# Binding a tryptophan-centred site on a Bifidobacterium response regulator

A tryptophan stood out at this site, lying between two helices of the starting binder and beside a patch of arginines and aspartates. The target was a Bifidobacterium response regulator transcription factor, possibly one domain of it, and the binder was an 84-residue minibinder. All structures and binding effects described here were computed, not measured.

Target sequence: MDGAGRPAAFTLGMVDNDEMSLWSLERIIRERIPQATLLWTTRDGSQALSYASNPDMQPDVMMVDMSMEVLSGLTVCRRIRRAGDEVSLLAITSFALAVYAADASRAGAQGIATKNDEEDLIAGLTAVADGGVYGGDGFETAPMAHFRLENAPATVQDMLTTREAQTMDLLAEGLDDETIAQRLNVSRDTVRKHVQTSMHKLGVNTRWQALLRWTGSEKNGRRYAL

Starting binder: MSSFDYLRRLAYADEEEEQIEIIKELIAFLRSEGEDELADEHERLLRRYEREDGDPEAREELDEAITRHAARVLQRAAEEEAAQ

Modelled complex:
């Protein structure tokens, strides 16, 4: 807030696979949050990572959809937060907040808001733009989350390259190698190489073992009868 | 027991012989539940792998099919949790 009680200006980036969601979000920003300057929108999580690491394109705040395909919003958040504390992250979802809230906070997001409630989005965005947190007890400020993740042991999410992570996320969607190859614009043999390399890095000898480790379902398998 | 139980056991099996036995049990389970199309797919790939004396390409195709099945089971469980 400035000395006249007006919200401080900030720059914003948004990533969501759904183009209609991006258009709806852009309308809300334009109509309700004039202090935000939208630098970019993208449907591609890897492009969002590229923007976040580029000083000329790095926004003050990013809105990151949690249920993205190809590269999950959790992976995007974790990589940005582990790399630094300069970008405030608001996780967004159209699903129940309980599905993602714990994982989003562990990944280093500052808050979570539902896409289904315009006032929740505005409140969440405003809170994280001001350097605060939103959406529950587990969320930390960007500097604190960065400190925690920078000093934490490397996780499976840190071990794979962006292409390997994309491949594993597409496997988690239940896609076959040919479909994955088409989505990534690579050959089927390249997909299989990424899978084999991921298996090696993760210390396993089957795709299913690698997928389980990549998704964290070994730990979350308590909920799925493990 | 459910498909998830067999897939979980498979994830923790370290030895190939153990993995193959669990896959055979999964196939039998799928048939007992009326999932004949899925069982046929897994059985065809397993028989190819066994017939071709452990050919790496045959193993890769079997592994791919098992992983697709497992991914869909995980997605379904996640969707059921989200609906609560």
């Amino acid at each position: 807030m400035d000395g006249a009680g007006r919200p401080a200006a900030f720059t914003l980036g948004m990533v969501d696979n759904d183009e209609m969601s991006l258009w709806s979000l852009e309308r809300i920003i334009r109509e309700r949050i004039p202090q935000a300057t939208l630098l970019w929108t993208t449907r591609d999580g890897s492009q969002a990572l590229s923007y976040a690491s580029n000083p000329d394109m790095q926004p003050d705040v990013m809105m990151v959809d949690m249920s993205m395909e190809v590269l999950s919003g959790l992976t995007v958040c974790r990589r940005i937060r582990r790399a630094g504390d300069e970008v405030s992250l608001l996780a967004i979802t159209s699903f129940a907040l309980a599905v993602y809230a714990a994982d989003a906070s562990r990944a280093g997001a500052q808050g979570i808001a539902t896409k289904n409630d315009e006032e929740d989005l505005i409140a969440g965005l405003t809170a994280v733009a001001d350097g605060g947190v939103y959406g529950g007890d587990g969320f930390e400020t960007a500097p604190m989350a960065h400190f925690r993740l920078e000093n934490a042991p490397a996780t499976v999410q840190d071990m794979l390259t962006t292409r390997e992570a994309q491949t594993m996320d597409l496997l988690a969607e239940g896609l076959d190698d040919e479909t994955i190859a088409q989505r990534l614009n690579v050959s089927r043999d390249t997909v299989r190489k990424h899978v084999q390399t991921s298996m090696h890095k993760l210390g396993v000898n089957t795709r299913w073992q690698a997928l389980l480790r990549w998704t964290g379902s070994e730990k979350n398998g308590r909920r799925y009868a493990l | 027991m459910s498909s998830f139980d067999y897939l979980r056991r498979l994830a923790y099996a370290d030895e190939e012989e153990e993995q193959i036995e669990i896959i055979k049990e999964l196939i039998a389970f799928l048939r007992s539940e009326g999932e004949d199309e899925l069982a046929d797919e897994h059985e065809r790939l397993l028989r190819r792998y066994e017939r071709e004396d452990g050919d790496p390409e045959a193993r890769e195709e079997l592994d791919e099919a098992i992983t697709r099945h497992a991914a869909r089971v995980l997605q379904r469980a996640a969707e059921e949790e989200a609906a609560q």

Each step was compared with the incumbent, the best design up to that point. Target residues are labelled as such, and all others belong to the binder.

## Helix 4 from the charged patch to target Leu211

Step 1 combined p.Arg68Asn and p.Ala82Phe, both in helix 4, and was predicted to impair binding. Arg68 had rested against the target's Gly174–Leu175–Asp176 loop, while Ala82 had grazed target Val99. The variant could not be placed reliably on the target, so neither mutation could be singled out, and both were dropped.

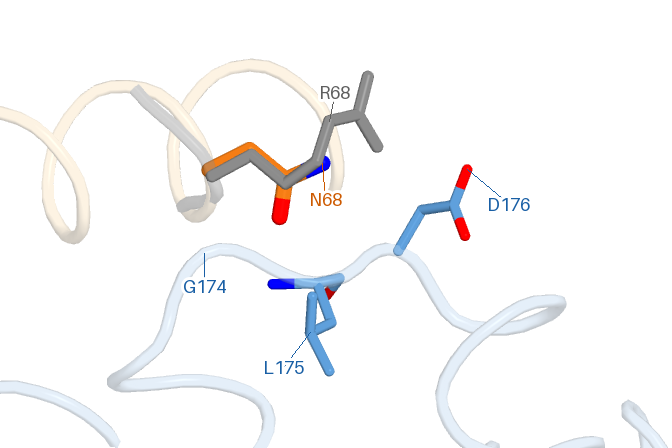
The p.Arg68Asn mutation beside target Gly174, Leu175 and Asp176, with the old side chain gray, the new one orange and target residues blue. In every panel, a dashed line is a polar contact in that particular model; the text follows the consensus of the predictions, so the two can differ.

Step 2, p.Glu61Ala, was predicted to diminish binding and was discarded. Glu61 in helix 4 had only brushed target Arg192, and alanine made no lasting contact. Asp63 also lost its hydrogen bond to the backbone of target Arg207. The glutamate's charge may have helped to position the helix near the arginines.

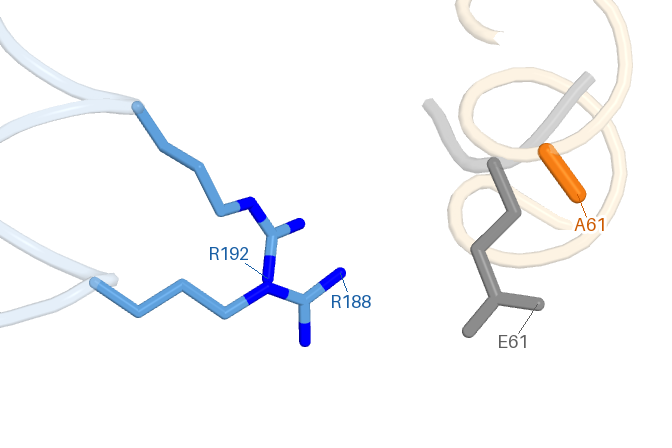
The p.Glu61Ala mutation with target Arg188 and Arg192.

In step 3, p.Ala71Gly was predicted to improve binding, giving a new incumbent. The alanine had pressed against target Ala172, whereas glycine lay lightly along target residues 171–174 and Leu211. Leu10 and Ile66 gained contact with target Trp208, although Leu7 lost it. Removing the methyl group perhaps let helix 4 settle more snugly, outweighing glycine's usual cost to helix stability.

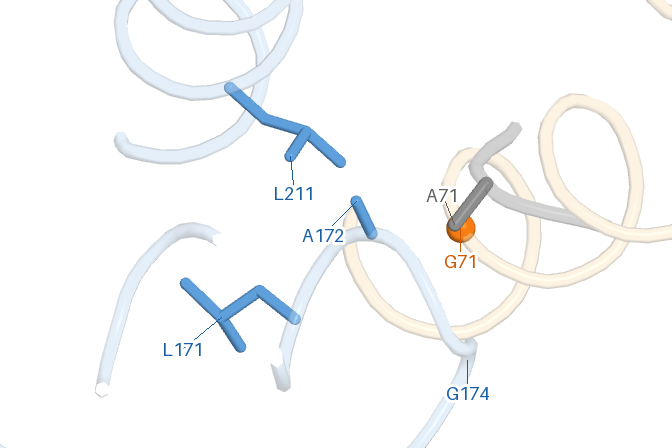
The p.Ala71Gly mutation with target Leu171, Ala172, Gly174 and Leu211.

Step 4, p.Leu74Ile, left predicted binding about the same and was not adopted. Leucine, one turn further along helix 4, had met target Leu211 and Thr215. Isoleucine kept Leu211 and exchanged Thr215 for target Ser217 and Tyr224, suggesting that an equally large hydrophobic group could serve.

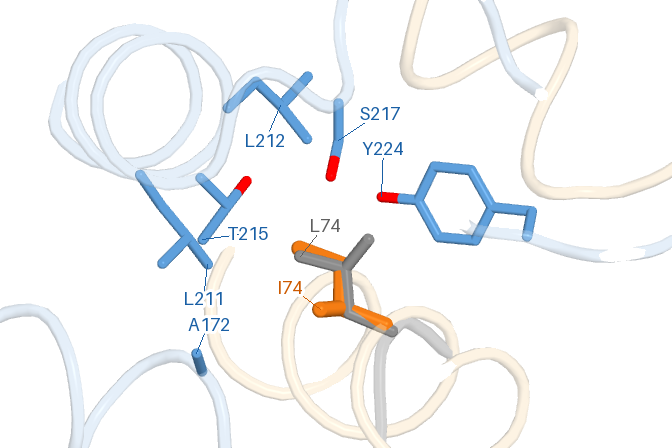
The p.Leu74Ile mutation with target Leu211, Thr215, Ser217 and Tyr224.

Step 5, p.Leu74Val, was expected to yield a weaker binder. Valine retained target Thr215 but no longer reached target Leu211. Since isoleucine shares its branching and had been tolerated, the shorter length was the likelier cause. Leu74 stayed.

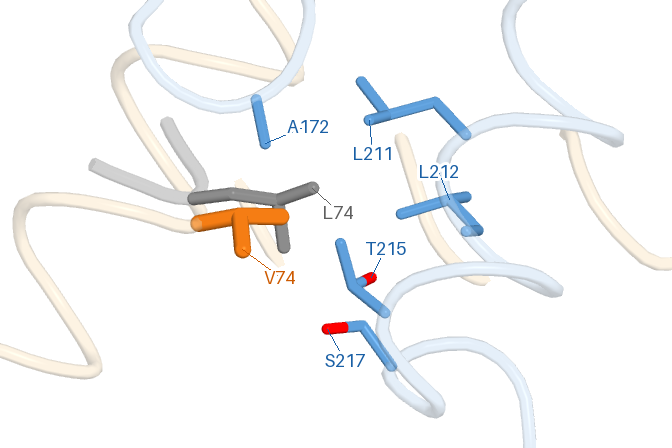
The p.Leu74Val mutation with target Leu211 and Thr215.

## Polar contacts near target Trp208, Asp176 and Arg192

Step 6 introduced p.Gln19Glu in helix 2, which was predicted to impair binding and was set aside. Glutamine had leaned on target Trp208, but glutamate found no stable partner. A carboxylate is costly to strip of water, which may have kept it away from the indole ring.

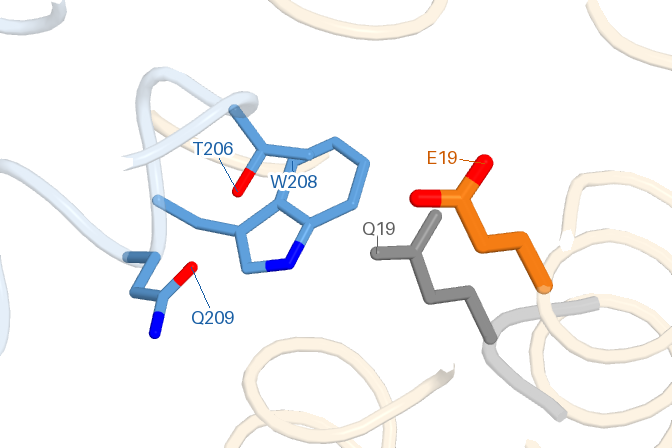
The p.Gln19Glu mutation with target Thr206, Trp208 and Gln209.

With p.Arg68Gln, step 7 produced no appreciable change in predicted binding. Arginine had contacted target Asp176. Glutamine kept that contact, added target Leu175 and hydrogen-bonded to the backbone of target Gly174. A positive charge therefore seemed dispensable here, although the incumbent kept Arg68.

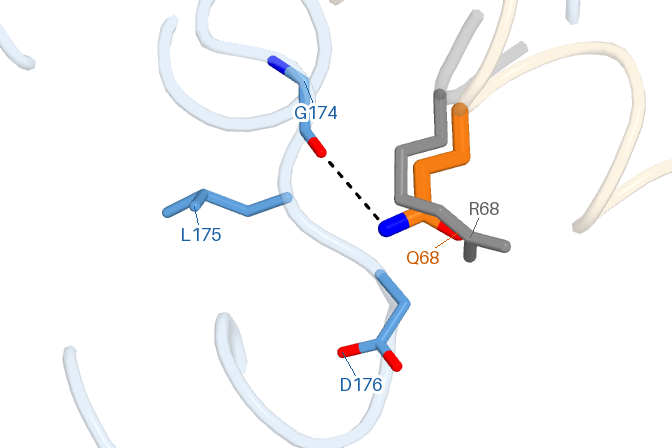
The p.Arg68Gln mutation with target Gly174, Leu175 and Asp176.

Step 8 paired p.Glu57Asp with p.Glu64Leu in helix 4 and was expected to give a far weaker binder. Both glutamates had formed salt bridges with target Arg192, and Glu64 also with target Arg188. No trustworthy binding arrangement emerged for the variant, which was rejected. Shortening one acid and removing the other plausibly undid the charge pairing, but their shares were not separable.

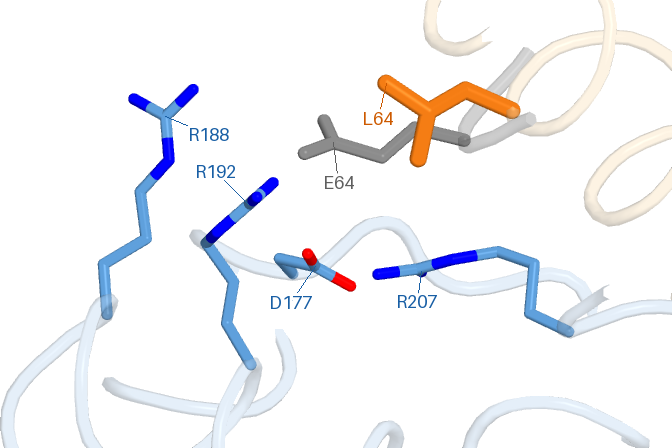
The p.Glu64Leu mutation with target Asp177, Arg188, Arg192 and Arg207.

In step 9, p.Glu64Thr alone was predicted to diminish binding, so Glu64 remained. Short, neutral threonine only skimmed target Arg207 and formed none of the glutamate's salt bridges. The bridge from Glu57 to target Arg192 disappeared too. Pairing with the arginines apparently outweighed any repulsion between Glu64 and nearby target Asp177.

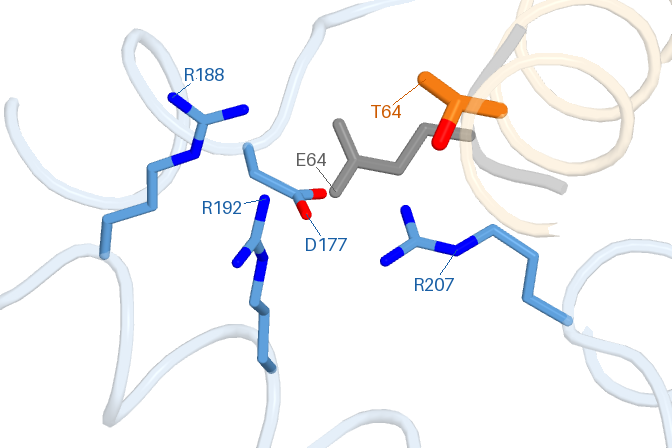
The p.Glu64Thr mutation with target Asp177, Arg188, Arg192 and Arg207.

## The target surface from Thr206 to Leu212

Step 10, p.Ala70Leu, was predicted to boost binding and was carried forward. Alanine in helix 4 had hardly reached target Leu211, whereas leucine nestled against target Trp208, Leu211 and Leu212. The larger side chain probably buried hydrophobic surface that alanine had left uncovered.

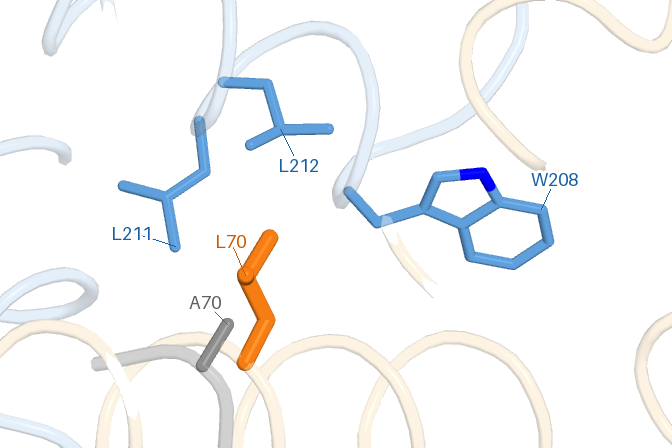
The p.Ala70Leu mutation with target Trp208, Leu211 and Leu212.

Step 11 joined p.Leu7Phe in helix 1 to p.Asp63Glu in helix 4. The result was expected to be a stronger binder and became the incumbent. Phe7, like the leucine, made only glancing contact with target Leu212. The longer Glu63 kept the aspartate's contacts with target Arg207 and Trp208, adding target Thr206 and a hydrogen bond to the Arg207 backbone. Elsewhere, Arg8 and Ala13 gained hydrogen bonds to target Arg222 and Gln209, respectively, while Tyr12 lost one to target Glu218. Neither mutation was tested alone, so the credit belonged to the pair.

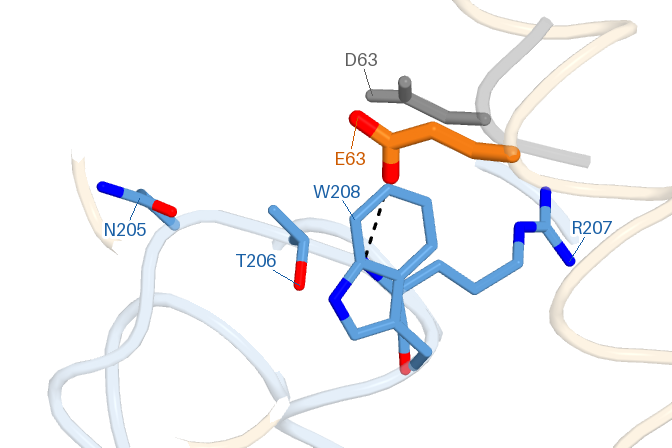
The p.Asp63Glu mutation with target Asn205, Thr206, Arg207 and Trp208.

## Loop contacts and the arginine patch

Step 12, comprising p.Ala13Ser and p.Glu60Ser, left predicted binding essentially unchanged and was not retained. In the loop after helix 1, residue 13 kept its backbone hydrogen bond to target Gln209. In helix 4, Ser60 replaced salt bridges to target Arg192 and Arg207 with a hydrogen bond to Arg192. Relief of repulsion from target Asp177 may have offset that loss.

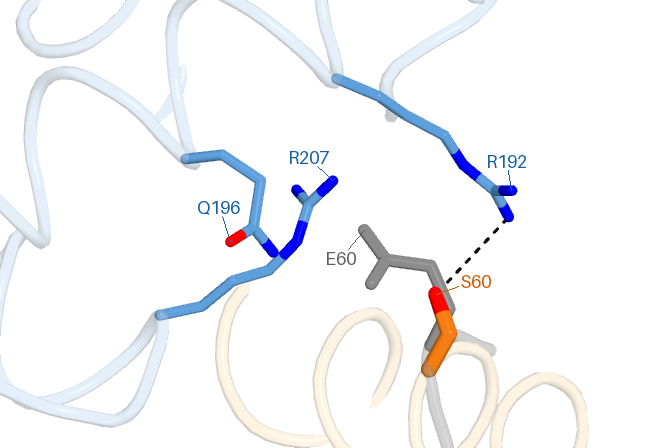
The p.Glu60Ser mutation with target Arg192, Gln196 and Arg207.

Step 13 applied p.Arg68Gln to the newer incumbent, again with little effect on predicted binding. Glutamine preserved the arginine's contacts with target Leu175 and Asp176 and bonded to the target Gly174 backbone. Losses elsewhere, including Val73 against target Tyr224, may have balanced the new bond. Arg68 was kept.

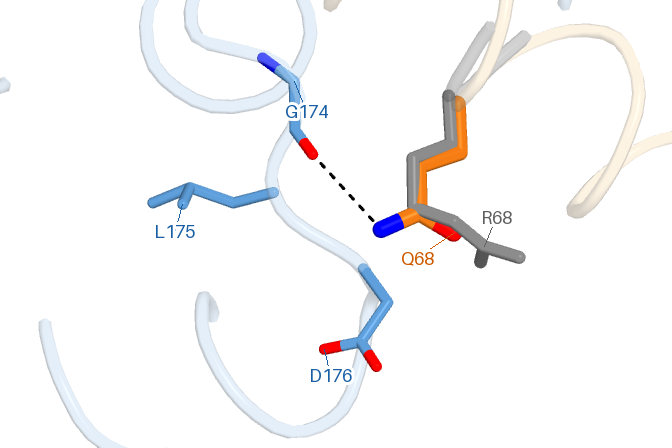
The p.Arg68Gln mutation beside the target loop of Gly174, Leu175 and Asp176.

## Around target Trp208 and the C-terminal segment

Step 14 combined p.Leu10Lys with p.Glu63Gly and was predicted to impair binding severely. Leu10 in helix 1 had covered target Trp208 and hydrogen-bonded through its backbone to target Trp208 and Gln209. Lysine merely grazed Gln209. Gly63 kept only a faint contact with target Arg207, giving up Thr206 and Trp208. The binder shifted, and Ser2 and Phe4 lost target Tyr224. Uncovering the tryptophan at both positions was a plausible cause, though neither mutation was isolated. Both were discarded.

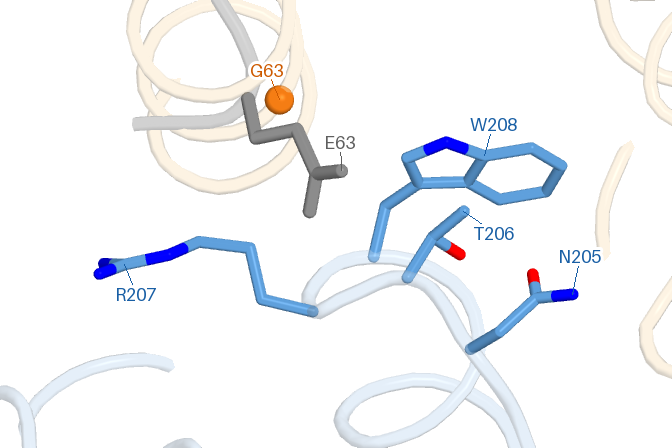
The p.Glu63Gly mutation with target Asn205, Thr206, Arg207 and Trp208.

In step 15, p.Arg8Trp in helix 1 made no clear difference to predicted binding and was not taken up. Arginine had hydrogen-bonded to the backbone of target Arg222, while tryptophan lay against target Glu218 and Lys219. Leu10 and Ala13 lost backbone bonds to target Gln209, so the new packing may only have compensated.

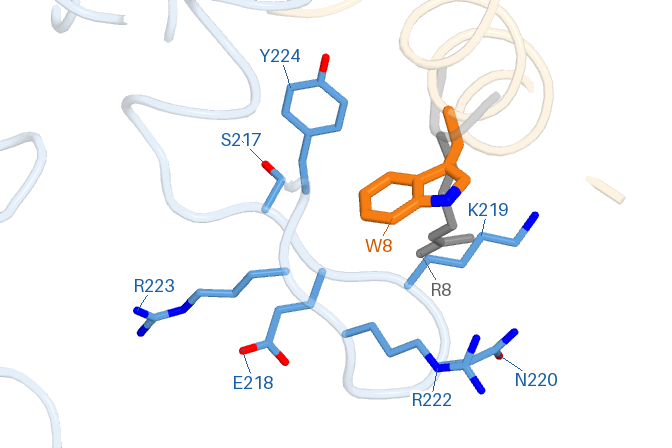
The p.Arg8Trp mutation with target Glu218, Lys219 and Arg222.

Step 16, p.Leu74Ser, was expected to produce a weaker binder, and Leu74 was retained. Leucine had contacted target Leu211 and Tyr224, but small, polar serine only brushed target Ser217. Glu64 also lost its salt bridge to target Arg207. Together with the valine and isoleucine results, this suggested that position 74 needed enough hydrophobic bulk to reach Leu211.

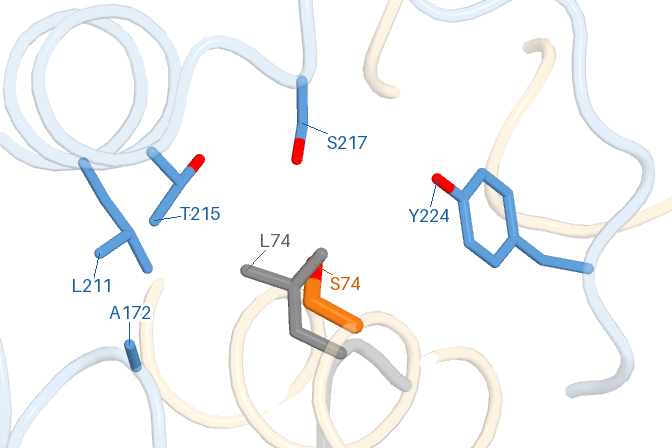
The p.Leu74Ser mutation with target Leu211, Ser217 and Tyr224.

## The resulting interface

The best design came from step 11 and carried p.Leu7Phe, p.Asp63Glu, p.Ala70Leu and p.Ala71Gly. It was expected to be a far stronger binder than the starting design, and its interface was modelled with confidence.

Final binder: MSSFDYFRRLAYADEEEEQIEIIKELIAFLRSEGEDELADEHERLLRRYEREDGDPEAREELEEAITRHLGRVLQRAAEEEAAQ

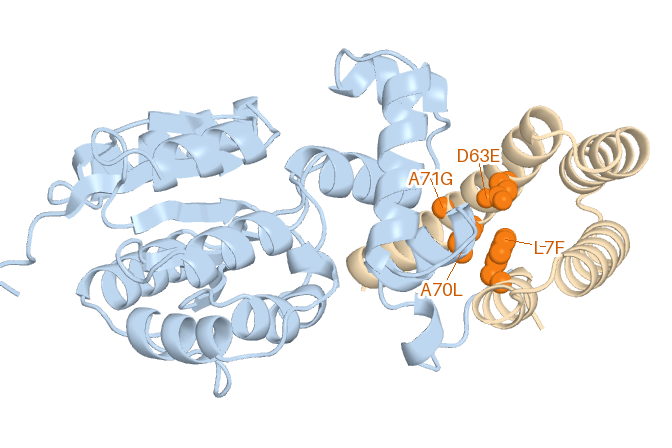
The whole final complex, with the target pale blue, the binder pale orange and the side chains that differ from the start as orange spheres.

## What the predictions favored

The predictions favored hydrophobic cover over target Trp208, Leu211 and Leu212, with leucine at binder position 70, leucine or isoleucine at 74, and glycine rather than alanine at 71. Leu10, Glu63 and neutral Gln19 also bordered the tryptophan, although the evidence for the first two came from paired mutations.

Facing the target's arginines, the predictions favored glutamate at 64 and 61, with Glu57 supplying a further salt bridge. Backbone hydrogen bonds from residues 10–14 to target Asn205, Trp208 and Gln209 completed the central interface. Positions 8 and 68 tolerated the single replacements tried, and 13 and 60 jointly accepted serine.

The changes to avoid were small side chains at 74, a negative charge at 19, loss of the acid at 61 or 64, and combinations that uncovered target Trp208.